User: What surface of the target does this minibinder cover? The target is a bacterial phosphoglycerate mutase.

Target sequence: MKKLLFFFLFAVLSLSGLNAQNILGTSDSATLIFVRHAEKADDGTRNPPLTKEGEARAERIKAMLKKAYSKVDAVYSTEYKRTELTALPTSKEFDLEIQSYDPRAPKVFIKKLVKDHQGEVVLIVGHSNTTPFLVNMVIGEEKFVQLDESAYDDVFIVKSKEVGKGTVEVKSSAIKK

Starting binder: DNLYDNVDFLFRGEEAKDREEQIEILEEAKRRGVDPKVIRILELAVDGNYEEYEEELNEYLFK

Predicted structure:
Amino acid sequence: MKKLLFFFLFAVLSLSGLNAQNILGTSDSATLIFVRHAEKADDGTRNPPLTKEGEARAERIKAMLKKAYSKVDAVYSTEYKRTELTALPTSKEFDLEIQSYDPRAPKVFIKKLVKDHQGEVVLIVGHSNTTPFLVNMVIGEEKFVQLDESAYDDVFIVKSKEVGKGTVEVKSSAIKK
Amino acid sequence: DNLYDNVDFLFRGEEAKDREEQIEILEEAKRRGVDPKVIRILELAVDGNYEEYEEELNEYLFK
Repeated sequence: MKKLLFFFLFAVLSLSGLNAQNILGTSDSATLIFVRHAEKADDGTRNPPLTKEGEARAERIKAMLKKAYSKVDAVYSTEYKRTELTALPTSKEFDLEIQSYDPRAPKVFIKKLVKDHQGEVVLIVGHSNTTPFLVNMVIGEEKFVQLDESAYDDVFIVKSKEVGKGTVEVKSSAIKK
Repeated sequence: DNLYDNVDFLFRGEEAKDREEQIEILEEAKRRGVDPKVIRILELAVDGNYEEYEEELNEYLFK
């Protein structure tokens, strides 16, 4: 009985120590991965799907994330076919529901992202005008301008513990030659 | 010329508490010489043309 109680007390103390560090989240940032939707079709509508090239890019984004991370913990998209379809390969790979966000409420969304996803990896799919704006909010500087209509390659890897104090690395989803 | 200002002005316009603040934002956007499409969207809000405002704002933001 005394040996079993002593082992249980040591296990609790060790777990409490590790849990205290993890609960505080002081060592782990949110890893927020922002992309514009992939190439949209030109079908004369306001909500086109992806082209074949866009579908291939969505698969490359998934492959990049699978290679770089053991887990993706959440996937966010605006309510457009092109953004949802860009998110879809990643959502399927990691068995995640695509969560909607309102790109017209960026401050609320960014606060939620950074608060809720400490120590996690998250994909966020958006648009040429709003995606760089969201990245700038997290890092706390006006580093990126709105994307050209033909720009689909940028993958903004943002790490942050606090809104306005993030860092960013830009990678490419372009086909490697 | 910072293209970042375009989207910032649109969000500031949407967060404006009253028409007086909407006008101040529109006049600042004109002085800064932002995208004419942004100026038009801000004008639609000031003029109370809410249906056109929603269409033009969404067209601009969701490229």

Reply: The binder's first helix lies along the target's Phe133 and Pro106, near Glu142 and Val145. Its fourth helix and tail meet a more polar region that includes the target's Arg46, Arg104, His127 and Thr130. All structures and outcomes here are computed, not measured. Mutations are always in the binder, and each variant is compared with the template, the best design so far.

User: What happens with lysine in place of Glu14 and tyrosine in place of Glu55?

Reply: Predicted affinity decreases. The glutamates form salt bridges with the target's Arg104 and Arg46, respectively. Tyr55 still packs against Arg46, but both bridges are gone, and Lys14 brings a positive charge beside Arg104. Either mutation could be responsible.

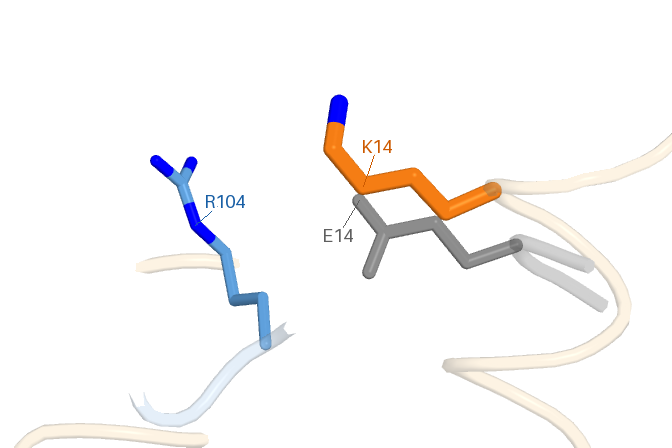
Lysine in place of Glu14 beside Arg104, with the old side chain gray, the new one orange and the target's residues blue. Here and below, any dashes link polar atoms that lie close in one sampled model; some don't hold up in repeat predictions, and the text doesn't count them.

User: And serine in place of Tyr4, with tyrosine in place of Asp8?

Reply: The pair is predicted to be neutral, so the template stays. Ser4 trades packing against the target's Glu142 for a hydrogen bond to it. Tyr8 only grazes the target's Phe133, which Asp8 rests against, so the larger ring seems to add little.

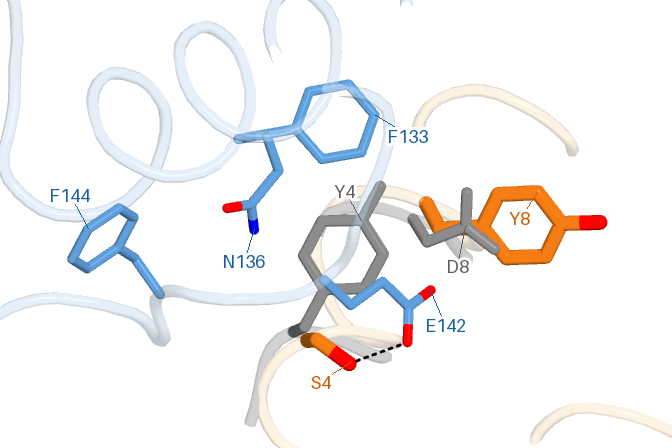
Serine in place of Tyr4 and tyrosine in place of Asp8, near the target's Phe133 and Glu142.

User: What about methionine in place of Tyr4 and leucine in place of Phe11?

Reply: This variant scores above the template and replaces it. Where Tyr4 reaches only the target's Glu142, flexible Met4 also reaches Phe133 and Asn136. Leu11 keeps the target's Pro106 and trades Phe133 for Arg104, while the binder's Leu3 gains Asn129, Pro132 and Phe133. Broader nonpolar packing probably helps, though neither mutation can be credited alone.

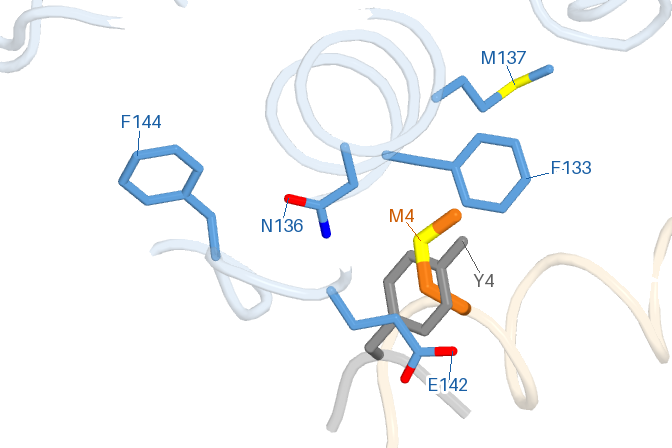
Methionine in place of Tyr4, with the target's Phe133, Asn136 and Glu142.

User: How does isoleucine in place of Val7 fare?

Reply: Computed binding goes up, and Ile7 is carried forward. In the template, Val7 touches only the target's Phe133, whereas isoleucine spans Phe133 and Asn129. Its extra carbon likely fills a small gap. The binder's Leu61 also gains contact with the target's Arg104.

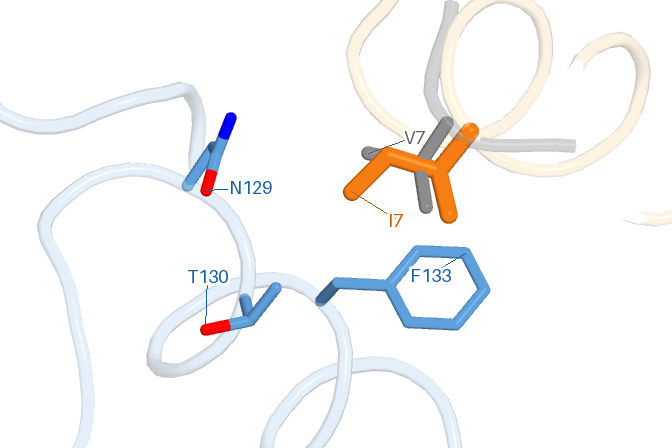
Isoleucine in place of Val7, by the target's Asn129, Thr130 and Phe133.

User: At the tail, what does arginine in place of Lys63 do?

Reply: Predicted affinity holds steady, and lysine stays. Arg63 adds a salt bridge with the target's Glu149, which Lys63 simply lies against. Both hydrogen bond through their backbone to the target's His37 and Ser128, which may matter more than the choice of positive side chain.

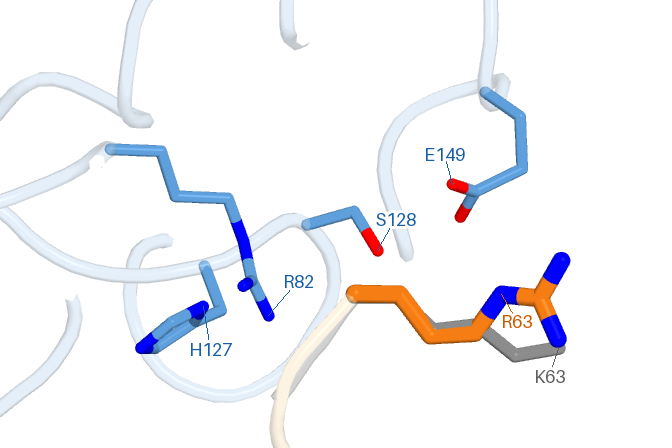
Arginine in place of Lys63, near the target's Ser128 and Glu149.

User: And aspartate in place of Leu61?

Reply: It scores far below the template. Leu61 packs against the target's Arg104 and Thr130, and with aspartate no reliable binding arrangement is predicted. This spot probably needs nonpolar bulk, and burying a charge is costly even near an arginine.

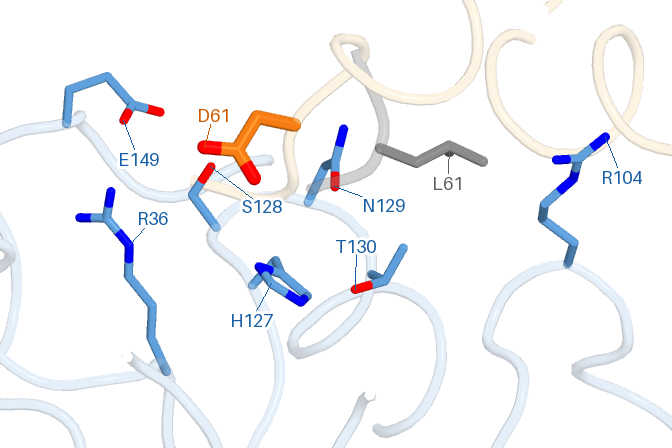
Aspartate in place of Leu61, laid onto the earlier design's pose near the target's Arg104 and Thr130.

User: What about valine in place of Leu61, with phenylalanine in place of Asn2?

Reply: Computed binding goes down sharply. Asn2 only brushes the target's Glu142, and Phe2 finds no lasting partner. Val61 touches the target's Pro103 but loses Arg104 and Thr130. Being nonpolar may not suffice without leucine's reach, although Phe2 could share the blame.

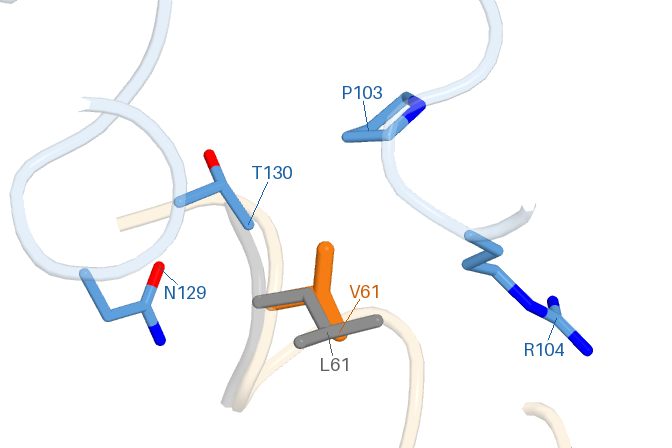
Valine in place of Leu61, among the target's Pro103, Arg104 and Thr130.

User: Next door, how does methionine in place of Phe62 do?

Reply: It is predicted to be neutral and is not kept. Like the ring, methionine fits against the target's Tyr80, Pro103, Arg104 and His127. Its backbone keeps the hydrogen bond to the target's Arg82 and adds one to His127. Aromaticity appears unnecessary here.

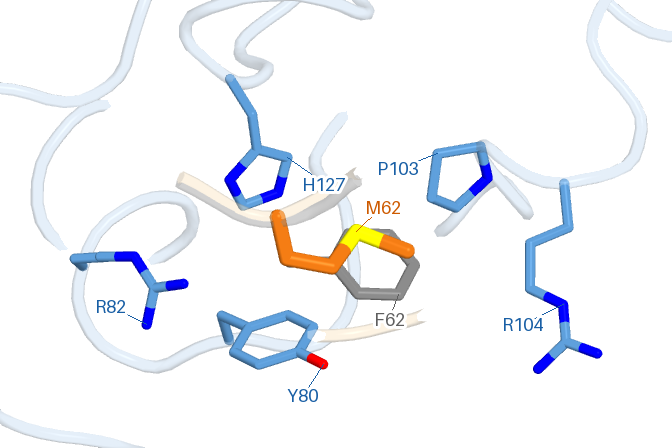
Methionine in place of Phe62, with the target's Tyr80, Pro103, Arg104 and His127.

User: What comes of glycine in place of Met4 and phenylalanine in place of Ile7?

Reply: Predicted affinity decreases. Gly4 gives up all of methionine's packing for a backbone hydrogen bond to the target's Glu142, and glycine tends to weaken helices. Phe7 adds the target's Thr130 to isoleucine's contacts. Farther away, the binder's Glu55 and Asn58 lose their bonds to the target's Arg46 and Arg104, perhaps because the larger ring shifts the fit.

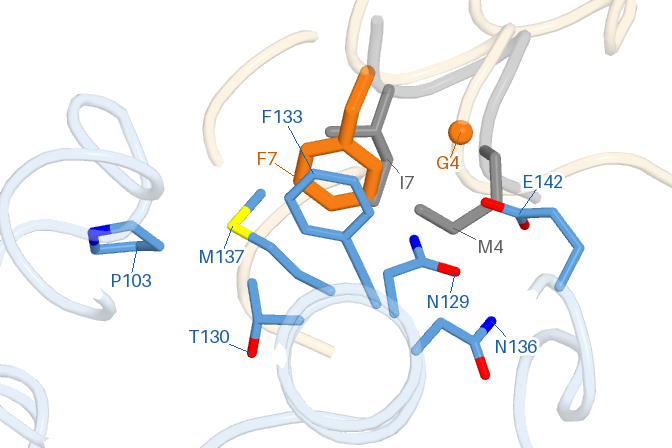
Glycine in place of Met4 and phenylalanine in place of Ile7, near the target's Thr130, Phe133 and Glu142.

User: And asparagine in place of Asp8, with tyrosine in place of Glu14?

Reply: The pair is predicted to be beneficial and becomes the template. Asp8 by now has no stable contact, while uncharged Asn8 settles against the target's Phe133. Tyr14 exchanges a salt bridge with the target's Arg104 for packing against it. Aromatic rings often sit well on arginine, but the gain could come from either mutation.

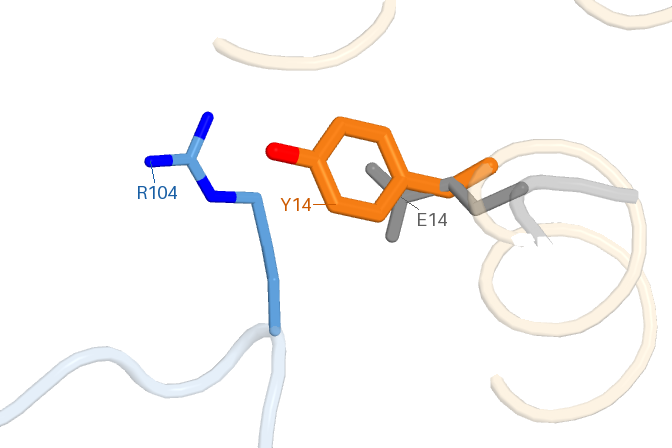
Tyrosine in place of Glu14, beside the target's Arg104.

User: What about aspartate in place of Asn58 and arginine in place of Lys63?

Reply: This variant scores level with the template, which stays. Asp58 turns a hydrogen bond with the target's Arg104 into a salt bridge, and Arg63 again pairs with the target's Glu149. The binder's Leu61, however, loses contact with Arg104. That loss, or the cost of stripping water from charges, may cancel any benefit.

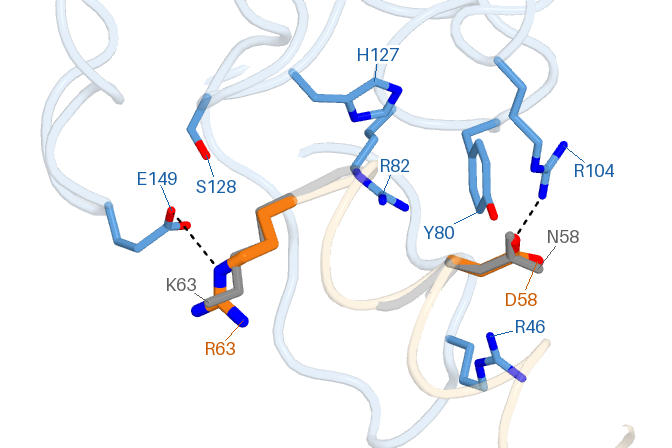
Aspartate in place of Asn58 and arginine in place of Lys63, with the target's Arg104 and Glu149.

User: How about tryptophan in place of Glu15 and serine in place of Leu61?

Reply: The combination is predicted to be strongly deleterious, and no dependable complex emerges. In the template, Glu15 hardly meets the target's Arg104, whereas Leu61 packs against it and Thr130. Given the aspartate result, losing leucine is the likelier cause, though tryptophan may contribute.

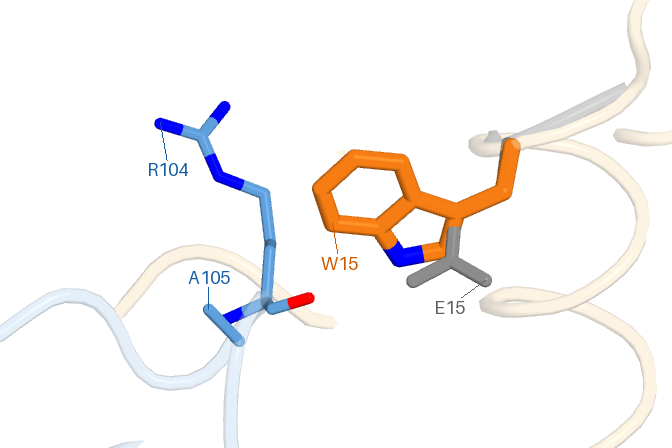
Tryptophan in place of Glu15, laid onto the earlier design's pose by the target's Arg104 and Ala105.

User: What does histidine in place of Phe62 do?

Reply: Computed binding is about unchanged, so phenylalanine remains. His62 loses the target's Arg104, gains Thr78, and keeps Tyr80, Pro103, His127 and both backbone hydrogen bonds. The site seems to accept various fairly large side chains, even a polar one.

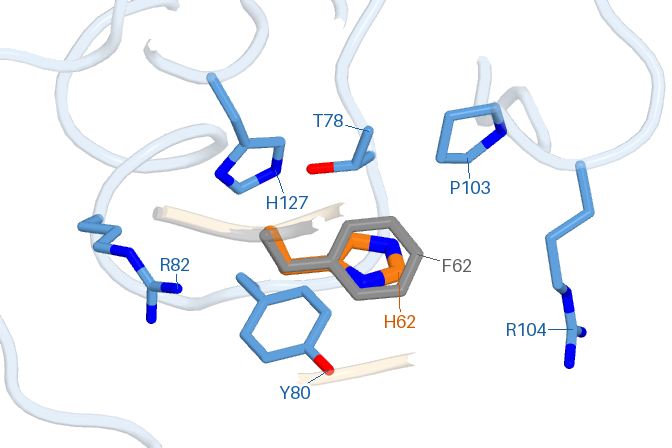
Histidine in place of Phe62, among the target's Thr78, Tyr80, Pro103 and His127.

User: And tyrosine in place of Met4, with lysine in place of Glu54?

Reply: That scores below the template. Tyr4 keeps the target's Glu142 but loses Phe133 and Asn136, and the binder's Asn2 and Asn8 lose their contacts too. Glu54 only skims the target's Arg104, and Lys54 holds on to nothing. Lost packing is the more visible explanation, but the charge reversal may also count.

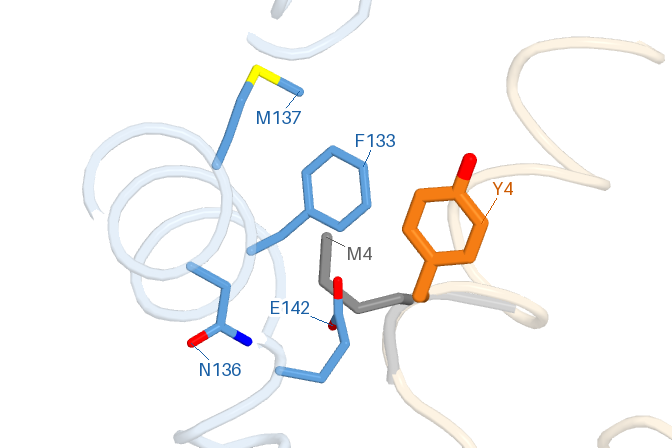
Tyrosine in place of Met4, near the target's Phe133, Asn136 and Glu142.

User: What about phenylalanine in place of Tyr14 and glutamate in place of Tyr60?

Reply: Predicted affinity decreases. Phe14 still lies against the target's Arg104, and Glu60 keeps the backbone hydrogen bond to the target's Asn129, so these contacts do not explain the drop. The binder's Leu61 does slip off the target's Thr130, possibly because its neighbor changes.

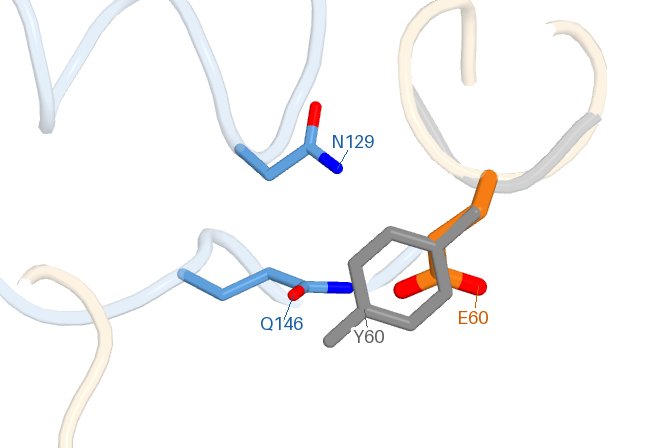
Glutamate in place of Tyr60, near the target's Asn129 and Gln146.

User: How do glutamate in place of Leu3 and phenylalanine in place of Ile7 fare?

Reply: Computed binding goes down steeply. Leu3 touches the target's Asn129, Pro132, Phe133, Val145 and Gln146, while Glu3 retains only Gln146. Phe7 again adds the target's Thr130, but the binder's Met4 leaves Asn136 and Glu142. A charge probably suits this largely nonpolar patch poorly, though Phe7 may hurt too.

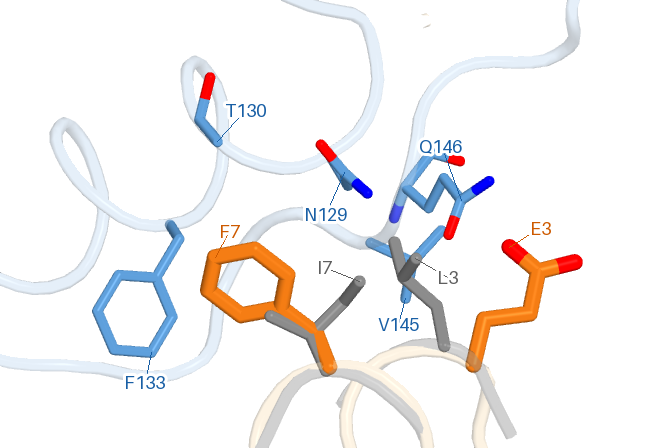
Glutamate in place of Leu3 and phenylalanine in place of Ile7, with the old binder laid onto the new pose by the target's Asn129, Phe133 and Gln146.

User: And serine in place of Met4, with glutamate in place of Tyr14?

Reply: The pair is predicted to be deleterious. Glu14 restores the salt bridge with the target's Arg104, but short Ser4 loses Asn136 and scarcely reaches Phe133 or Glu142. Serine's earlier neutral showing was against tyrosine, which also lacks methionine's packing. Either mutation may contribute here.

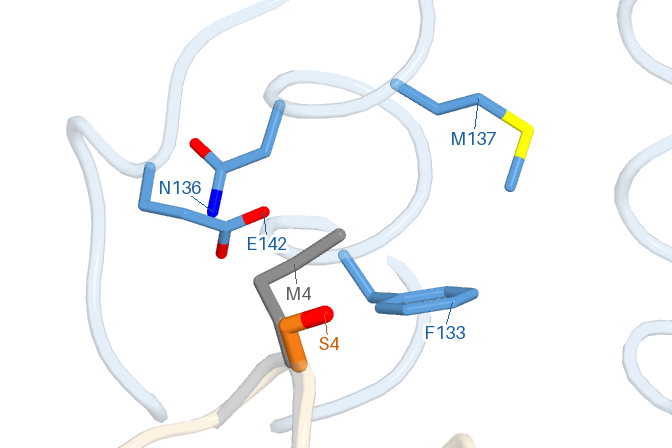
Serine in place of Met4, near the target's Phe133, Asn136 and Glu142.

User: Which design comes out best overall?

Reply: The template carrying Met4, Ile7, Asn8, Leu11 and Tyr14 scores far above the start and has a confidently predicted interface. All its mutations lie in the first helix.

Final binder: DNLMDNINFLLRGYEAKDREEQIEILEEAKRRGVDPKVIRILELAVDGNYEEYEEELNEYLFK

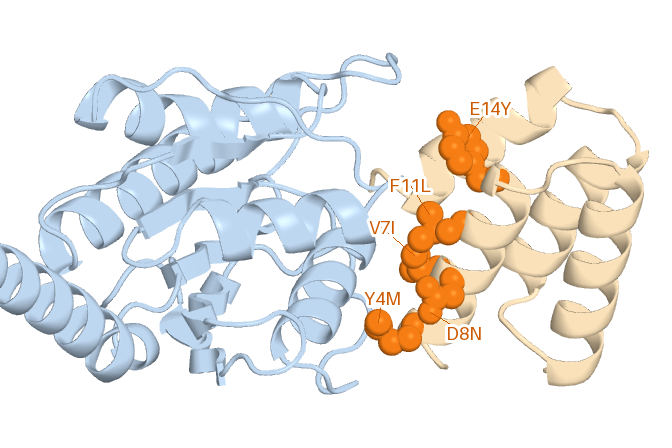
The whole final complex, with the target pale blue, the binder pale orange and side chains that differ from the start as orange spheres.

User: So what does this target want from a binder?

Reply: The predictions favor nonpolar packing around the target's Phe133, from leucine at binder position 3, flexible methionine at 4 and isoleucine at 7. Asn8, Leu11 and Tyr14 extend that face toward the target's Arg104, though each is supported only as part of a pair.

At the other end, they favor leucine at 61 against the target's Arg104 and Thr130, since every variant replacing it scores far lower. Position 62 accepts phenylalanine, methionine or histidine, and 63 takes lysine or arginine, both positions hydrogen bonding through the backbone.

The predictions argue against negative charge at 3 or 61 and small side chains at 4 or 61. Less certainly, they disfavor bulky rings at 4 or 7, lysine at 14 and glutamate at 60. Added salt bridges at 58 and 63 bring no computed gain.